# Designing a minibinder for a Sistotremastrum DRBM protein

The target is a DRBM domain-containing protein from Sistotremastrum, possibly a single domain of it. The binding site spans a set of strands, their neighbouring loops and a spot on a helix.

Target sequence: MDRLKTAIKEYTFSTSRNYLDQVNELAQQKQIDLTWGESRNGPNHDVVWQAWPIVAGKAYPDYNRAGKNIQEAKRNSAQEMISIQGTETK

Starting design, a helical minibinder of 64 residues: SLEEAAKYFKSEELANAFINFVGALENYQRSKKRGFKSPREEKAYIQTVQRAFRRFLEEMAAQQ

Backbone model:
Amino acid sequence: MDRLKTAIKEYTFSTSRNYLDQVNELAQQKQIDLTWGESRNGPNHDVVWQAWPIVAGKAYPDYNRAGKNIQEAKRNSAQEMISIQGTETK
Amino acid sequence: SLEEAAKYFKSEELANAFINFVGALENYQRSKKRGFKSPREEKAYIQTVQRAFRRFLEEMAAQQ
């Protein structure tokens, strides 16, 4: 996780591209094992998806985010990773 | 600190479960400050905390 945090802090993310794709590409470039945990909550008509990063086989629920579908949840989780690294002040 | 707390755990699995529980709790606290879109969304975050806590208790029991 520390290597991935450093990479995110140093990287210039494009606002014209999906942040999930950029985080996945960055991890691949740095040879960091990044996958995504997935869960679902609620009945089909009132469902909340959740996603979180798994780095080198370890889950990091610190960045767990919800979404209307699994892709949105993953995008929100990747955004949380970027936001925390970029705006952490205290 | 988490490092100091980790010294009291007999296994890496137990220390990791504790760290994950704290991480899930911090994630919930951040999300609560931002606000939830629905009661279902808040429940999903709470369930993540509960799951992490259950795993921590299970690892503690395994240390007995």

All structures and binding effects here are computed with a model rather than measured. Each candidate is made from, and compared with, the best design so far, called the parent.

## 1. What does Y45L do?

It is predicted to be strongly deleterious. The parent's Y45, on helix 3, lies against target R65 and A66 and hydrogen-bonds to both. With leucine, the binder cannot be placed reliably, suggesting that a shorter, branched side chain cannot stand in for tyrosine.

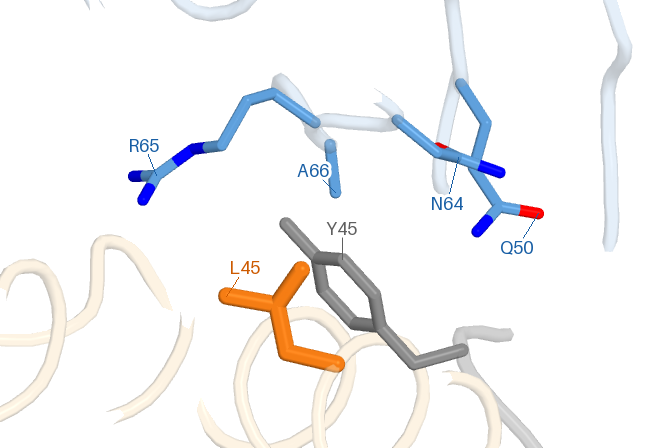
Y45L near target Q50, N64, R65 and A66, with the old side chain gray, the new one orange and target residues blue. Throughout, dashed lines are the polar contacts of just the one model drawn; the text counts only contacts that most of the models share.

## 2. How do A24S, R30E, E41D and A44R fare together?

The candidate ranks far lower, with no dependable pose. Binder R30 had formed a salt bridge with target E80, which glutamate might repel. Arginine might also crowd the space binder A44 occupies against target N41, V48 and Q50. Neither effect is isolated.

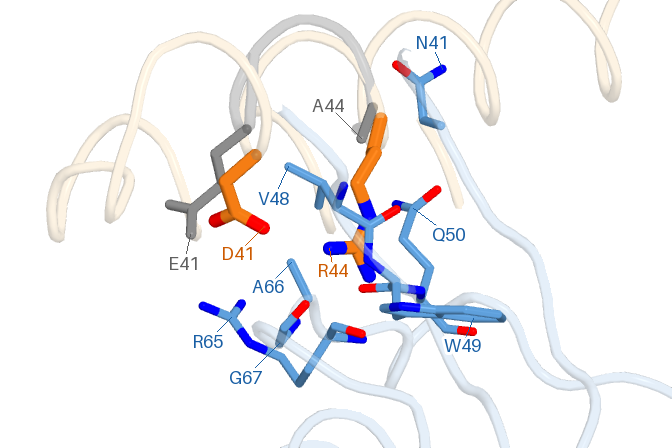
A44R and E41D overlaid on the parent's pose, near target N41, V48, Q50 and A66.

## 3. What is the effect of N16W?

The modelled interface deteriorates sharply, leaving the binder's placement uncertain. Binder N16, on helix 2, only grazes target K58. Tryptophan's bulk may interfere, but so faint a contact does not explain the loss.

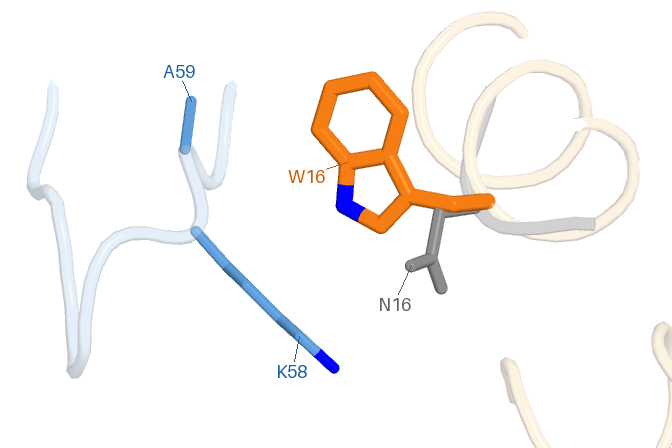
N16W overlaid on the parent's pose, beside target K58 and A59.

## 4. What follows from L2A, E26R, N27A and T48N?

The combination is predicted to be neutral. Binder A27 gives up hydrogen bonds to the backbone of target D62 and N64, while binder N48 bonds to target Q50 but no longer N64. Removing binder E26's negative charge beside target D62 may compensate. Binder position 2 makes no lasting contact either way.

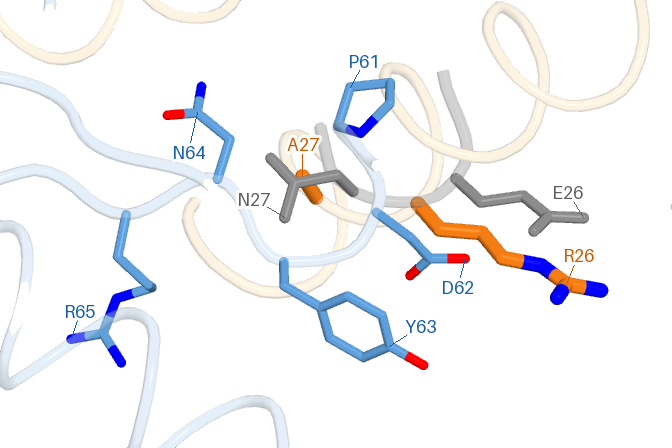
N27A and E26R near target P61, D62 and N64.

## 5. Where does a candidate with N16D, E26R, R30F and Y45T rank?

It ranks far worse and finds no convincing pose. The edits remove both the charge that binder R30 offered target E80 and the binder Y45 ring that rested on target R65 and A66. The latter echoes Y45L, though the other edits may contribute.

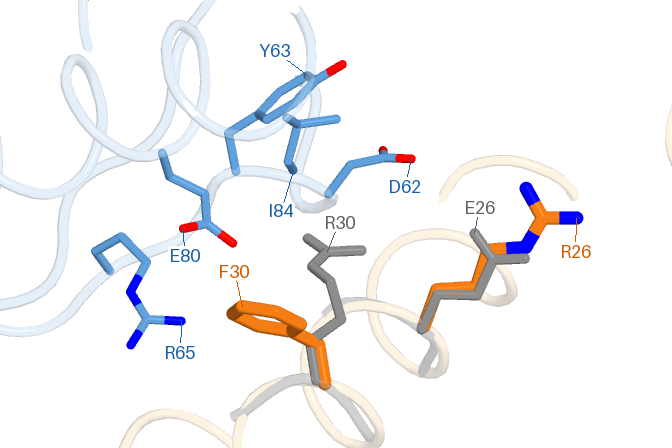
R30F and E26R overlaid on the parent's pose, near target D62, R65 and E80.

## 6. How does Q47M compare with the parent?

It ranks about the same. On binder helix 3, glutamine's hydrogen bond to target N41 gives way to methionine packing against that residue, so the bond appears dispensable.

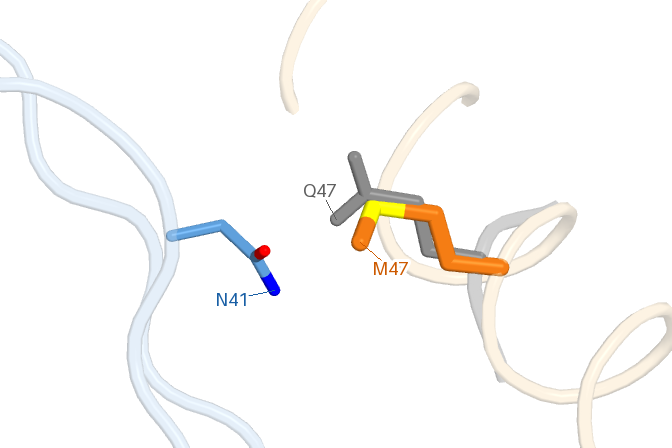
Q47M beside target N41.

## 7. What happens with N20S?

The modelled interface improves, and this candidate becomes the parent. Serine, on helix 2, rests against target P61 as asparagine did. Elsewhere, binder N16 gains packing with target K58, binder T48 does so with target N64, and binder R40 hydrogen-bonds to target N41. The smaller side chain may let the helices settle more closely.

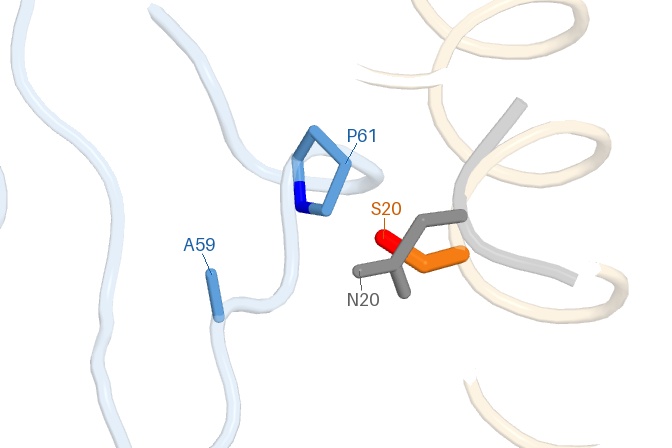
N20S near target A59 and P61.

## 8. What do N16D, S31D, R40K and E41N do together?

They are expected to hurt badly, and no reliable pose emerges. The parent's S31 hydrogen-bonds to target R65, while its R40 forms a salt bridge with target D46 amid further bonds and packing. Lysine keeps the charge but lacks arginine's broad bonding group, one of several possible causes.

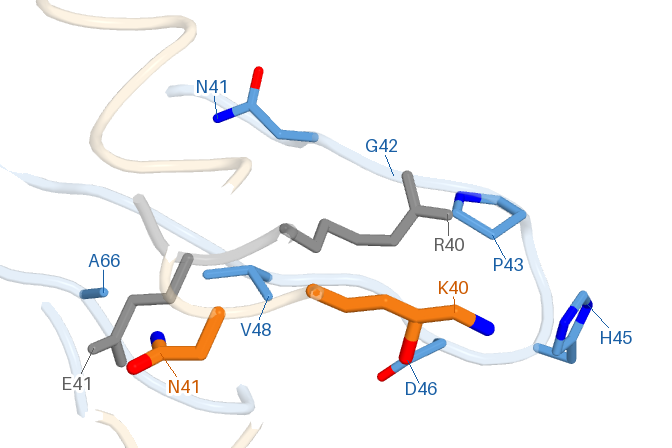
R40K and E41N near target N41, D46, V48 and A66.

## 9. How does the design respond to I19T, R30P, S31E and R34K?

It ranks far lower, without a trustworthy pose. The parent's R30 and R34 both pair with target E80. Proline removes one of those charges and, lacking a backbone NH, may distort helix 2, although its share of the loss is unknown.

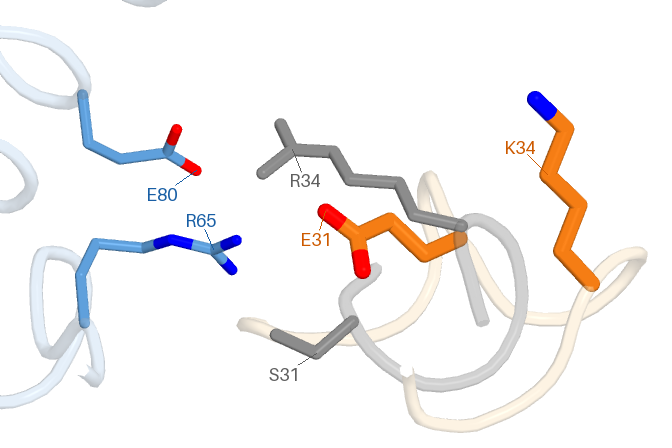
R34K and S31E overlaid on the parent's pose, beside target R65 and E80.

## 10. What comes of G23R, A24F, E41W and A44W?

This set is predicted to be highly deleterious, and the model cannot settle on a placement. Every edit adds bulk: binder positions 23 and 24 face target P61, position 41 meets target A66, and position 44 meets target V48 and Q50. Crowding is plausible, but need not apply to all four.

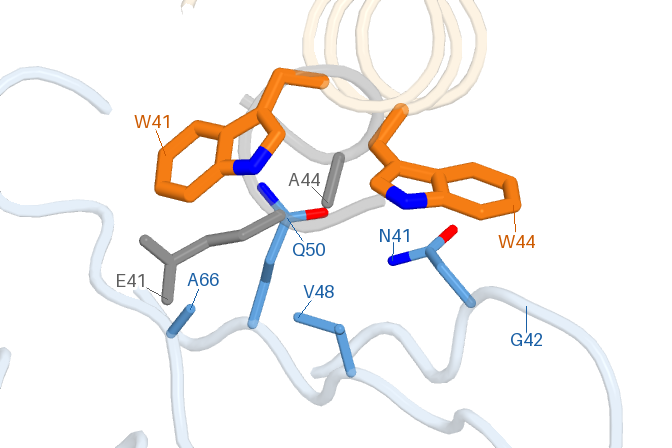
A44W and E41W near target N41, V48, Q50 and A66.

## 11. How do S31K, A44G and R51S fare?

The modelled interface deteriorates severely, with no clear pose. Lysine puts a positive charge where binder S31 bonded to target R65. Glycine removes the methyl group facing target V48 and Q50 and may loosen helix 3. Either could matter, whereas binder R51 had only brushed target S39 and W52.

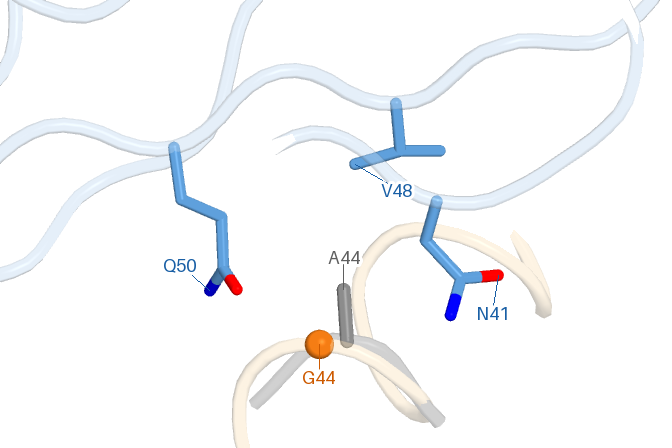
A44G overlaid on the parent's pose, near target N41, V48 and Q50.

## 12. What is the effect of N16D, A24F, R30H and T48N?

The candidate ranks higher, and all four edits carry forward. Where alanine met only target P61, binder F24 also reaches target W52 and N64. Binder N48 hydrogen-bonds to target S39 and Q50 and leans on W52. These gains may outweigh the loss of binder R30's bonds to target D62 and E80, though no single edit can be credited. Binder D16 still lies against target K58.

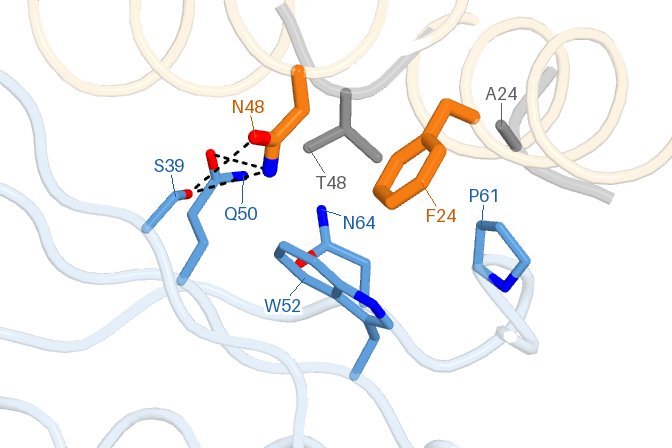
T48N and A24F near target S39, Q50, W52, P61 and N64.

## 13. Where do E12I, K43L, A44K and N48H leave the design?

It ranks far worse and cannot be positioned with confidence. The edits remove binder E12's salt bridge with target K58 and replace the asparagine bonded to target S39 and Q50. Lysine may also fit poorly in binder A44's space against the target strands.

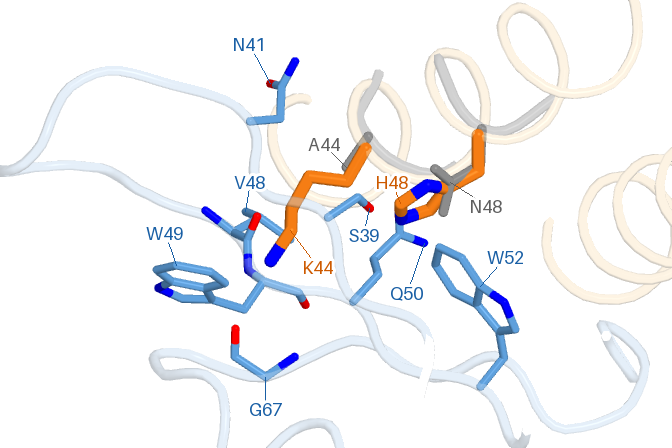
N48H and A44K overlaid on the parent's pose, near target S39, V48, Q50 and W52.

## 14. What happens with E12M, D16T, F24S and S31M?

Together they are expected to hurt greatly, and the pose is unresolved. Serine probably cannot cover target W52, P61 and N64 as binder F24 did. Methionine also cannot keep binder E12's salt bridge with target K58, so the cause may be shared.

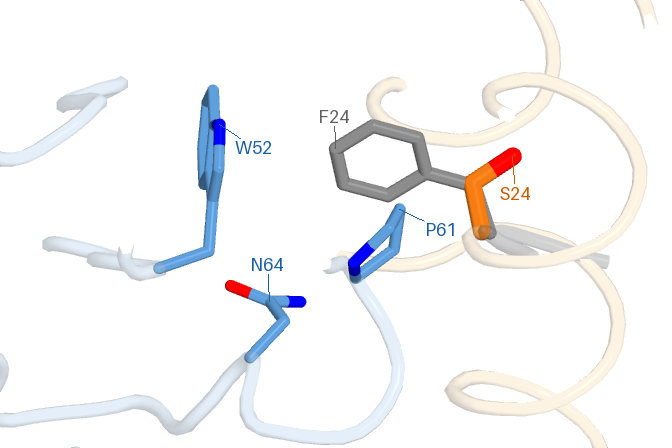
F24S overlaid on the parent's pose, beside target W52, P61 and N64.

## 15. What does R34E do?

It ranks lower. Binder R34, on helix 2, pairs with target E80 despite lying near the positive target R65. Glutamate finds no consistent partner, the pose shifts, and binder N27 loses its packing with target N64. Attraction to target E80 seems to outweigh the nearby repulsion.

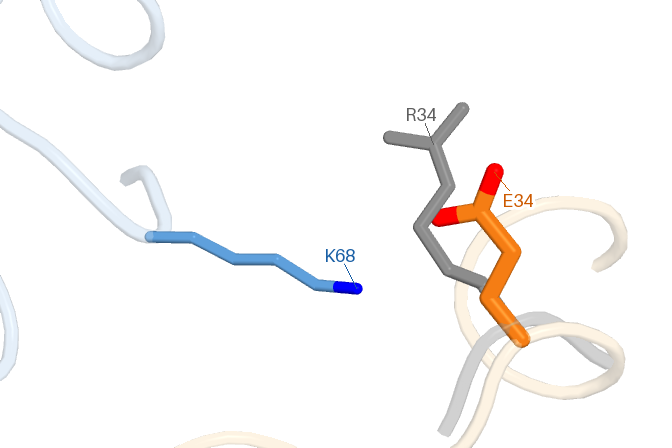
R34E near target K68, with the parent overlaid on the new pose.

## 16. How do S20V, E26R and H30R compare with the parent?

They are predicted to be beneficial and give the new parent. Binder E26 had placed a like charge near target D62, and binder H30 had no stable contact. Both arginines now form salt bridges with target D62, and binder S31 regains its hydrogen bond to target R65. Binder V20, like serine, only skims target A59 and P61, so charge matching is the likelier explanation, though it is not isolated.

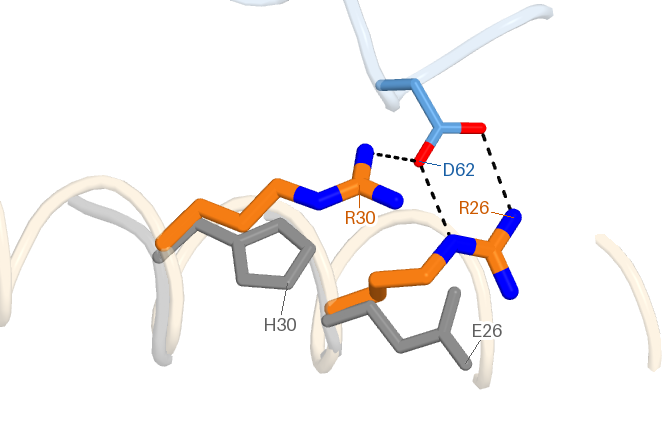
H30R and E26R beside target D62.

## 17. What follows from Y45F?

The edit is predicted to be neutral and is not kept. Phenylalanine loses the hydrogen bonds to target R65 and A66 but sits against target Q50 and A66. Alongside Y45L, this suggests the aromatic ring matters more than the hydroxyl.

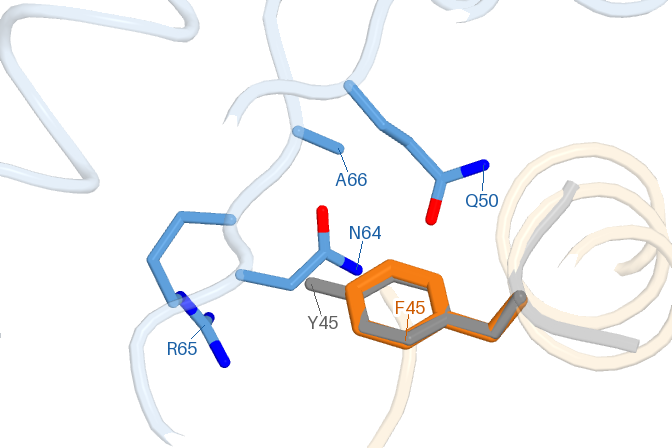
Y45F near target Q50, N64, R65 and A66.

## 18. How does R40S fare?

The ranking hardly moves, and the parent stays. Arginine's packing with target G42 and V48 and its salt bridge with target D46 give way to a serine hydrogen bond to that aspartate. A small polar contact apparently suffices here.

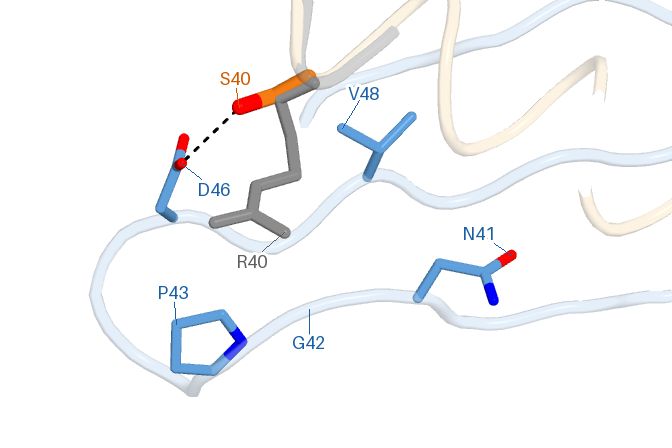
R40S near target G42, D46 and V48.

## 19. What is the effect of Q47N?

It ranks about level with the parent, which is retained. The shorter amide still touches target N41 but loses the hydrogen bond. As with Q47M, that bond seems to add little.

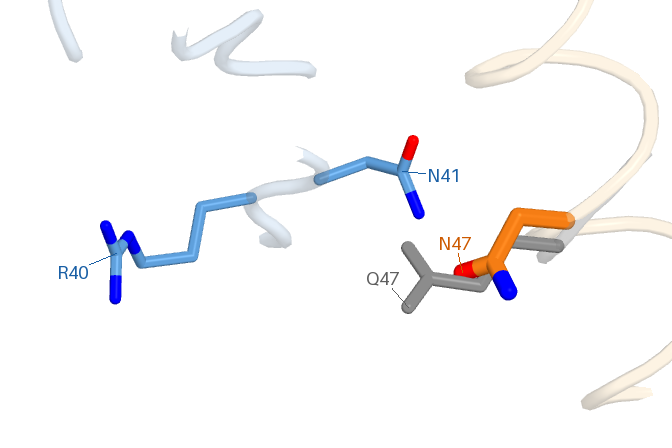
Q47N beside target R40 and N41.

## What does this target want from a binder?

The best design is candidate 16, which ranks far above the start and has a confidently predicted interface. It carries N16D, N20V, A24F, E26R and T48N, with its original R30 restored.

Final sequence: SLEEAAKYFKSEELADAFIVFVGFLRNYQRSKKRGFKSPREEKAYIQNVQRAFRRFLEEMAAQQ

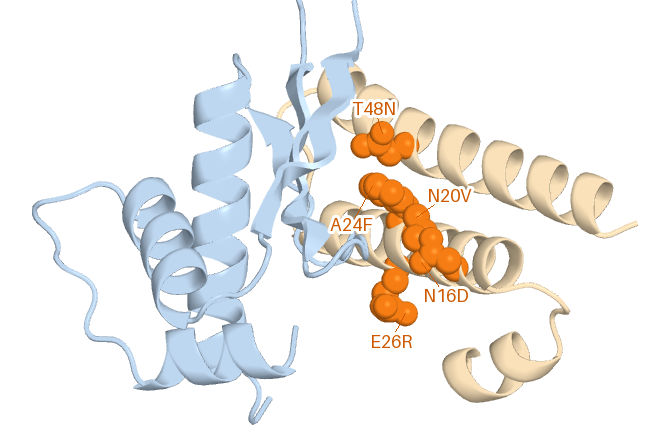
The final complex, with the target pale blue, the binder pale orange and side chains that differ from the start as orange spheres.

On binder helix 2, the predictions favor an aromatic F24 against target W52, P61 and N64, and arginines at 26 and 30 facing target D62, although these gains came in groups of edits. They also favor binder R34 opposite target E80, which a single edit supports. Polar binder N27 bonds to the backbone of the target loop around D62, and the small binder S31 bonds to target R65.

On binder helix 3, they favor an aromatic ring at 45 over target A66, alanine at 44 against target V48 and Q50, and a compact hydrogen-bonding residue at 48 facing target Q50. Binder position 40 tolerates serine, and 47 tolerates methionine or asparagine.

The predictions argue against losing the ring at binder position 45, reversing the charge at 34, or placing tryptophan at 16. Every candidate that replaces binder E12, S31, E41 or A44 also ranks far lower, but always alongside other edits, so those positions call for caution without being shown to be essential.